# Minibinder variants against Chloroflexota thiamine-phosphate synthase

The surface this binder covers on thiamine-phosphate synthase from Chloroflexota runs from a methionine-rich N-terminal segment across a hydrophobic patch of strand residues, bordered by loops with exposed backbone and charged side chains. The 73-residue minibinder lies against it mainly through its second helix.

Target sequence: MNIEMMNNPILCLVTNGKRTSGRDLGFIVNEAISGGVNMIQFRDKDATEPEKLKMARNLRELAKDRAAFIVNGDVDLAKEIGADGIHFPERQIFDGPIDNLKENFLIGKSVHSFESAAKATSEGMNYLMIGTIFPSASHPNGPVSGTGIIEESHRNIPIPIIGIGGITEANCLQVMKAGAAGIAVIGAISEADSPKRAAHDILEALESSKV

Starting design: MLKEFAKNSPPQQLLIAQFFLIILKKKVKKDGKGVKEAAKDLRELVKEMLDEKEKEKFLKKIDKLVEEWKKKQ

Computed backbone of the complex, before any changes:
Amino acid sequence: MNIEMMNNPILCLVTNGKRTSGRDLGFIVNEAISGGVNMIQFRDKDATEPEKLKMARNLRELAKDRAAFIVNGDVDLAKEIGADGIHFPERQIFDGPIDNLKENFLIGKSVHSFESAAKATSEGMNYLMIGTIFPSASHPNGPVSGTGIIEESHRNIPIPIIGIGGITEANCLQVMKAGAAGIAVIGAISEADSPKRAAHDILEALESSKV
Amino acid sequence: MLKEFAKNSPPQQLLIAQFFLIILKKKVKKDGKGVKEAAKDLRELVKEMLDEKEKEKFLKKIDKLVEEWKKKQ
Repeated sequence: MNIEMMNNPILCLVTNGKRTSGRDLGFIVNEAISGGVNMIQFRDKDATEPEKLKMARNLRELAKDRAAFIVNGDVDLAKEIGADGIHFPERQIFDGPIDNLKENFLIGKSVHSFESAAKATSEGMNYLMIGTIFPSASHPNGPVSGTGIIEESHRNIPIPIIGIGGITEANCLQVMKAGAAGIAVIGAISEADSPKRAAHDILEALESSKV
Repeated sequence: MLKEFAKNSPPQQLLIAQFFLIILKKKVKKDGKGVKEAAKDLRELVKEMLDEKEKEKFLKKIDKLVEEWKKKQ
């Protein structure tokens, strides 16, 4: 068991096969982990099932003993590759008892309001991902919650919260000060010239929040 | 180092403990290699990091996994 993961804030990379700046996703993930990413959420909406399985296996092996490997949405894929967890999009319904999944998987869910955060908690989730926190280039005019939703949820919800959406080196400290257990990013790392350096710089900013 | 970690927010501590519990479960289910060492490390982490209620819950879960591992030997 790698105790060094226990000294770092949670820094999650959510994958997007189309947001790599033309680079191999395995390269992106390997460099991100080397820079301090300790959680990978594999999300690939566009790949065929064979392509998704092949990529997921490769990334799972890259993450082995280095970072938690979480599969977005695809319970069967998570079981097939022996993932560490499963993350449910907000609108996805799992039709079985969550407690059975929790025997083998860390279970998380995306939520966008305090009410949905409370509901997901009562459903037995191990952690929540709350967004969109800040404006992002992907959705420049979309709704943003700010850190207030994290503050309210942290005060009232007994499970860990990871912030997502528009989070960068410049603003991630605010998210941690609001009580988040960590943050998740996509393009801030995966589209950076050096994903390793981008991850490292974000991690250093997050570590200043430990004071 | 563990004392510095214990100054992190409680949500981060809980998430990390949950993650390593899953790792321990996988070791028990797969081939049992490293279970004793992983359980020892996780108990130390849990005792240093978590409040009394969460600590008790995790230690009970760890004990159950160690007993499961012993039955397989």

All structures, and whether each change favors or disfavors binding, are computed predictions that no measurement has checked. Each candidate is built from and compared with the baseline, the best design up to that point.

## 1. K25R/K26N

K25R/K26N makes the design less likely to bind, by the model. In the starting binder, K25 hydrogen-bonds to the backbone of target K102 and E103. Binder K26 does the same with target G82 and A83 and forms a salt bridge with D84. Asparagine is shorter and uncharged, so it may give up those interactions, but the candidate cannot be placed reliably and the two substitutions are not separated.

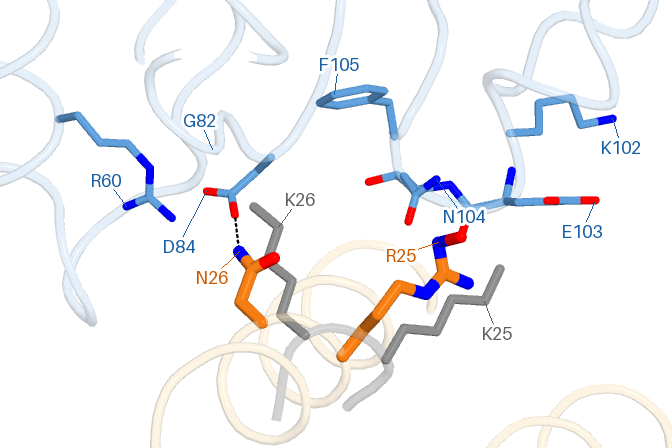
K25R/K26N near target G82, D84, K102 and E103, with old side chains in gray, new ones in orange and target residues in blue. In every panel, a dashed line is a polar contact in that particular model; a bond that most other predictions lack is treated as absent in the text.

## 2. F20L/K25H

The modelled interaction gets weaker with F20L/K25H. Binder F20 originally rests against target M1, M5 and M6, whose flexible side chains suit an aromatic ring. Leucine offers them less surface, and histidine may fall short of the target backbone that binder K25 reaches. Either could contribute, though the new binding geometry is too uncertain to tell.

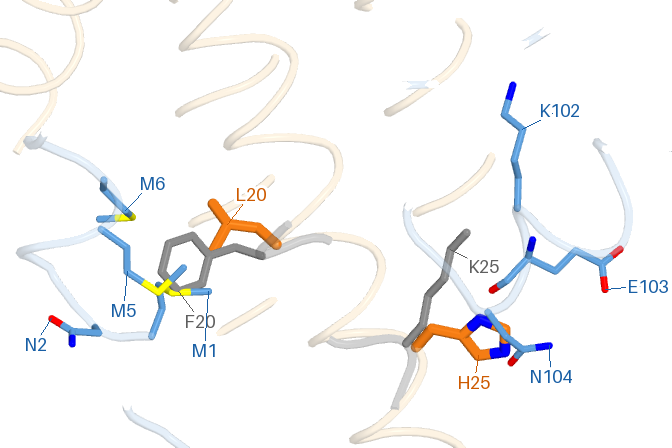
F20L/K25H with target M1, M5, M6, K102 and E103.

## 3. K26W

On its own, K26W is expected to hurt greatly. The binder's lysine lies near the like charge of target R60, yet it pairs with D84 and bonds to the backbone of G82 and A83. No dependable structure emerges for the candidate, so it is an inference that this polar site favors a slender, positive side chain over a bulky neutral ring.

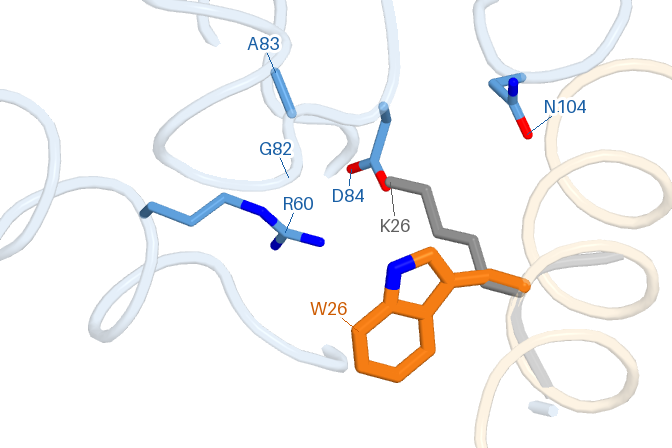
K26W laid onto the earlier design's pose, beside target R60, G82, A83 and D84.

## 4. F5Q/Q12Y

With F5Q/Q12Y, the model finds the design far less likely to bind. Binder F5 only grazes target N7 in the baseline, whereas binder Q12 fits against target P9 and A181 and hydrogen-bonds to the backbone of N8. A rigid tyrosine may be too large for that space. The candidate's placement is unresolved, however, and a cost from F5Q cannot be excluded.

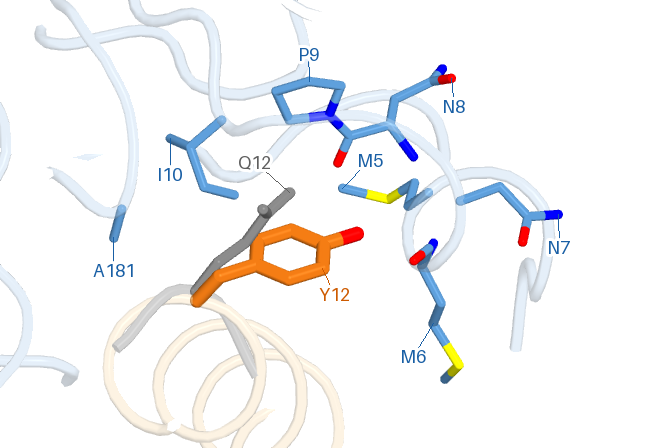
Q12Y superimposed on the earlier design's pose, with target N8, P9, I10 and A181.

## 5. Q18R

Q18R weakens the modelled interaction. Binder Q18, on the second helix, lies against target N126. Arginine adds length and a positive charge, which may fit poorly there, but there is no trustworthy pose to show a cause. The starting design remains the baseline.

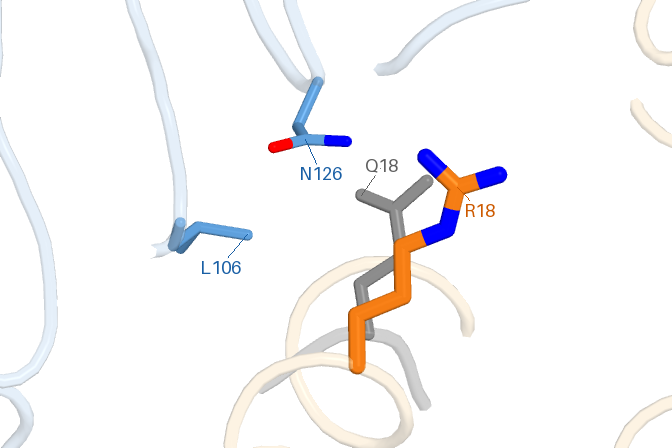
Q18R beside target L106 and N126.

## 6. I16F

I16F leaves predicted binding about the same. The binder's isoleucine contacts target M6 and I10, and phenylalanine keeps both while reaching M5 and N38. Contacts appear elsewhere too, but binder P11 loses target H154 and binder L14 loses target P160. The site seems to have room for a ring, with gains and losses perhaps cancelling. The substitution is not kept.

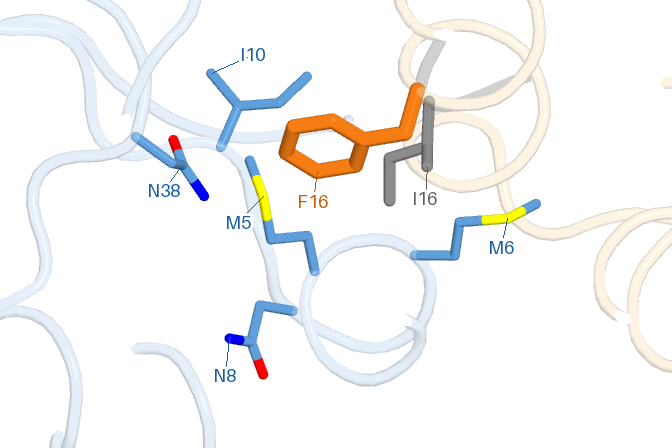
I16F among target M5, M6, I10 and N38.

## 7. S9H/I16W

The modelled interaction gets much stronger with S9H/I16W, and this candidate becomes the baseline. Binder W16 extends the isoleucine's contacts with target M6 and I10 to M5 and N38, and it hydrogen-bonds to the backbone of target N8. The binder shifts, and its Q13 gains a hydrogen bond to target N7. In the binder's loop, S9 only brushes target G179, and H9 has no consistent partner.

Phenylalanine at position 16 reaches the same four residues without a predicted benefit, so tryptophan's hydrogen-bonding ring NH is a plausible source of the gain. S9H may still contribute.

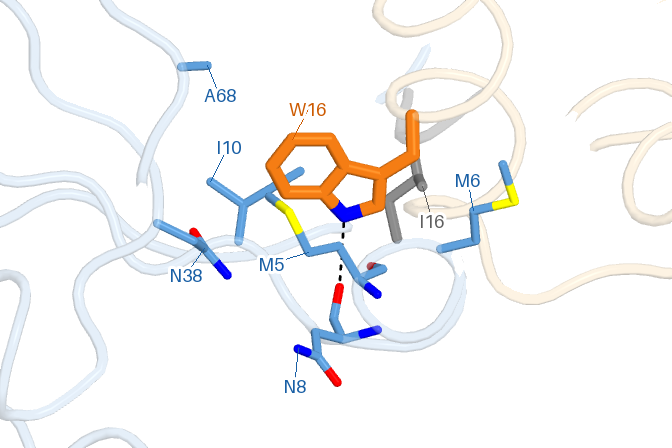
I16W with target M5, M6, N8, I10 and N38.

## 8. I23N/A38M

I23N/A38M is expected to make little difference and is not carried forward. Binder I23 and A38 both touch target M1. After substitution, N23 only skims target D84 and M38 makes no lasting contact. On the binder's third helix, L42 and L45 pick up target I3 and M49 picks up target M6, which may offset the lost packing.

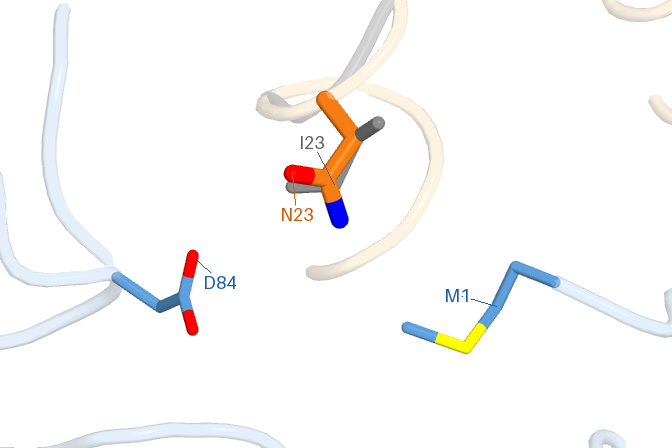
I23N near target M1 and D84.

## 9. K25R/L45I

By the model, K25R/L45I is about as likely to bind as the baseline, which stays in place. Binder R25 retains the lysine's backbone hydrogen bond to target E103 and adds a salt bridge with it. Binder I45 keeps target M6 and adds I3, while binder K29 loses its hydrogen bond to target N104. Arginine's apparent tolerance here points toward K26N as the liability in candidate 1, although the baselines differ.

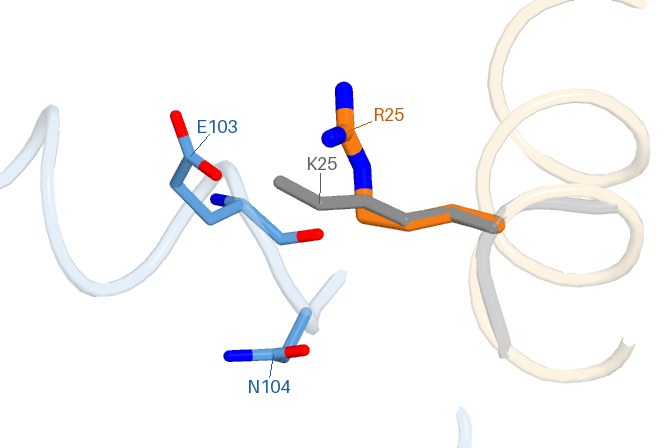
K25R next to target E103 and N104.

## 10. Q12L/I23R

Q12L/I23R is expected to help, and both substitutions enter the baseline. Binder Q12, which by now hydrogen-bonds to the backbone of target N7, gives way to a leucine nestled against the nonpolar target residues I10 and A181. Binder position 23 trades contact with target M1 for a salt bridge to D84 and hydrogen bonds to the backbone of K64 and A67.

The pose also moves, bringing binder F5 onto target P9 and M176 and binder K3 onto target N7, while a few earlier contacts disappear. Both new side chains suit their surroundings, and this comparison cannot divide the credit.

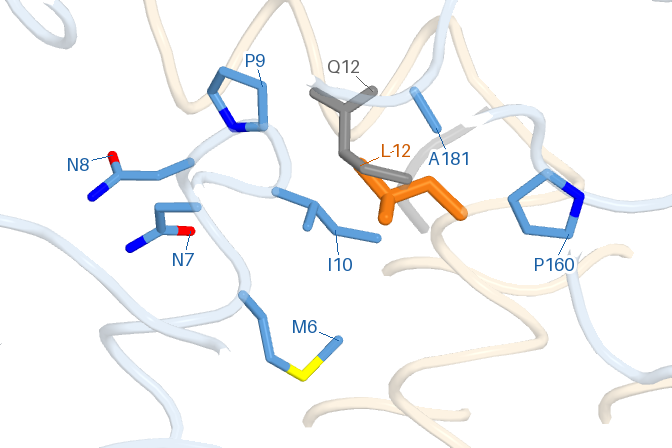
Q12L with target N7, N8, P9, I10 and A181.

## 11. K3L/F19R

K3L/F19R makes the modelled interaction far weaker. Binder F19 sits among target M5, A68, D84 and L106. Arginine keeps A68 and L106 and bonds to the backbone of A67, but neighboring binder W16 loses target M5 and N38. Binder L3 retains only a trace of the lysine's contact with target N7. A charge disrupting the hydrophobic center is the likelier explanation, though F19R is not tested alone.

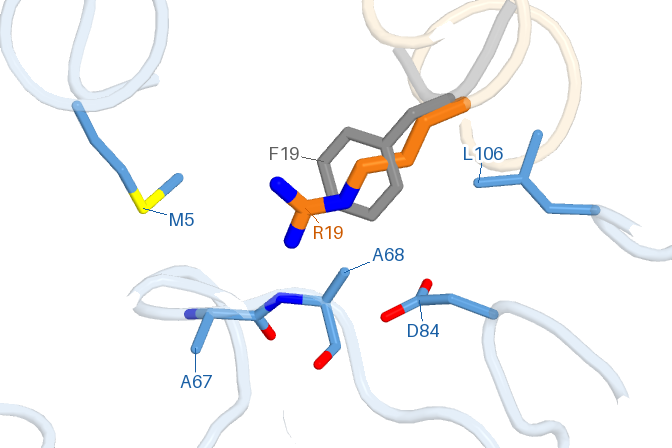
F19R among target M5, A67, A68, D84 and L106.

## 12. M1N/L24W

The design is less likely to bind with M1N/L24W, according to the model. Binder M1 has no stable partner, and its replacement just reaches target E207. Binder L24 has a marginal contact with target M1 that tryptophan lacks. Binder F5, F20 and A38 lose packing elsewhere, but the contacts at the substituted positions do not explain the result.

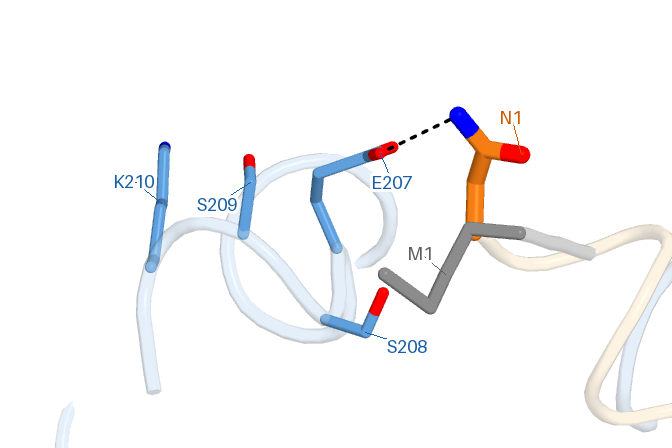
Binder M1N near target E207, S208, S209 and K210.

## 13. R23E

R23E leaves the modelled interaction essentially unchanged, and the baseline keeps arginine. The binder gives up its salt bridge to target D84 and its backbone bonds to K64 and A67. Glutamate pairs with target R60 instead, while lying near the acidic D65 and D84. This mixed patch apparently offers a partner to either charge, which hints that Q12L may matter more in candidate 10.

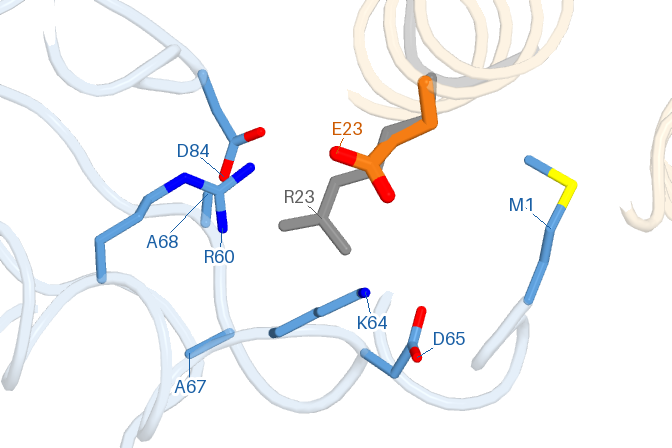
R23E with target R60, K64, D65, A67 and D84.

## 14. L2I

L2I makes the design more likely to bind, by the model, and joins the baseline. In the binder's N-terminal loop, leucine contacts target E207, whereas isoleucine lies against target N7. Binder L42 gains target M1, while binder A6 and W16 lose target N7 and I10, respectively. Branching closer to the backbone may reposition the loop, but these mixed changes give no clear cause.

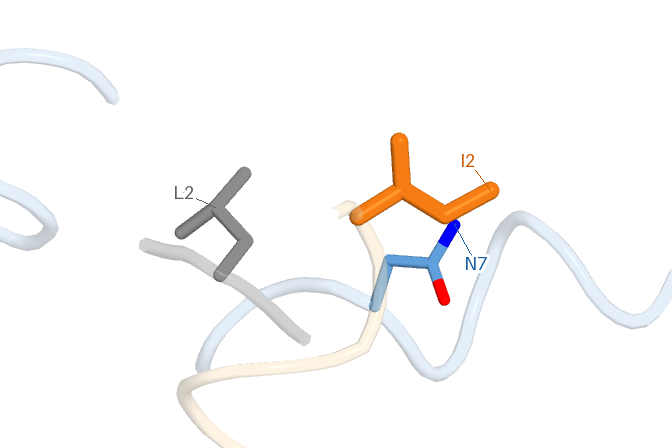
L2I beside target N7, with the old binder laid onto the new pose.

## 15. H9N/F19Y

H9N/F19Y is expected neither to help nor to hurt, and it is not adopted. Binder Y19 keeps the phenylalanine's contacts with target M5, A68, D84 and L106, suggesting that the ring is what matters. Binder H9 by now hydrogen-bonds to the backbone of target G179 and rests on A181, while asparagine only grazes A180 and A181. Those histidine contacts appear dispensable in this pairing.

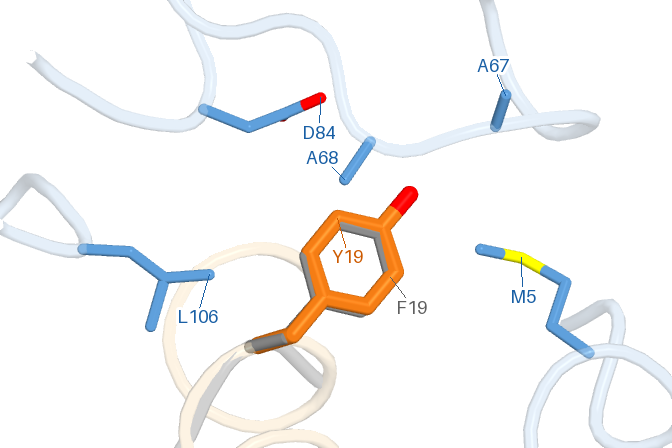
F19Y among target M5, A68, D84 and L106.

## The final design and what the target favors

The best design is candidate 14, which carries L2I/S9H/Q12L/I16W/I23R and is far more likely to bind than the starting design, by the model.

Final sequence: MIKEFAKNHPPLQLLWAQFFLIRLKKKVKKDGKGVKEAAKDLRELVKEMLDEKEKEKFLKKIDKLVEEWKKKQ

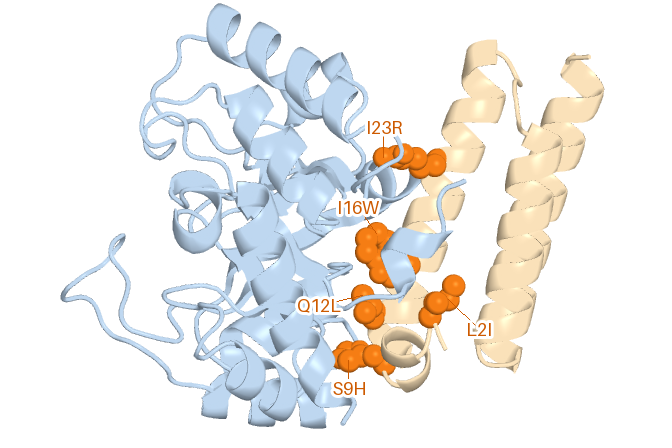
The whole final complex, with the target in pale blue, the binder in pale orange and side chains that differ from the start as orange spheres.

The predictions favor a hydrophobic face on the binder's second helix, formed by L12, L15, W16, F19, F20 and I22. They point to leucine at 12 against target I10 and A181, tryptophan at 16 against target M5 and M6, and phenylalanine or tyrosine at 19 over target A68 and L106. Phenylalanine at 20 suits the target's N-terminal methionines. These preferences come largely from paired substitutions, and the tryptophan's hydrogen bond is absent from the final model, so its role remains uncertain.

Around that face, the predictions favor keeping binder K26 by the backbone of target G82 and A83, along with glutamine at 18 and isoleucine at 2. Binder F5 extends the interface to target P9 and M176. Binder position 23 accepts arginine or glutamate, and 25 accepts lysine or arginine.

The model disfavors K26W and Q18R individually. Paired results also argue against Q12Y, F19R and K26N, and against the combinations F20L/K25H and M1N/L24W. An added contact or salt bridge does not by itself signal stronger predicted binding, so preserving the hydrophobic center and the lysine at 26 comes first.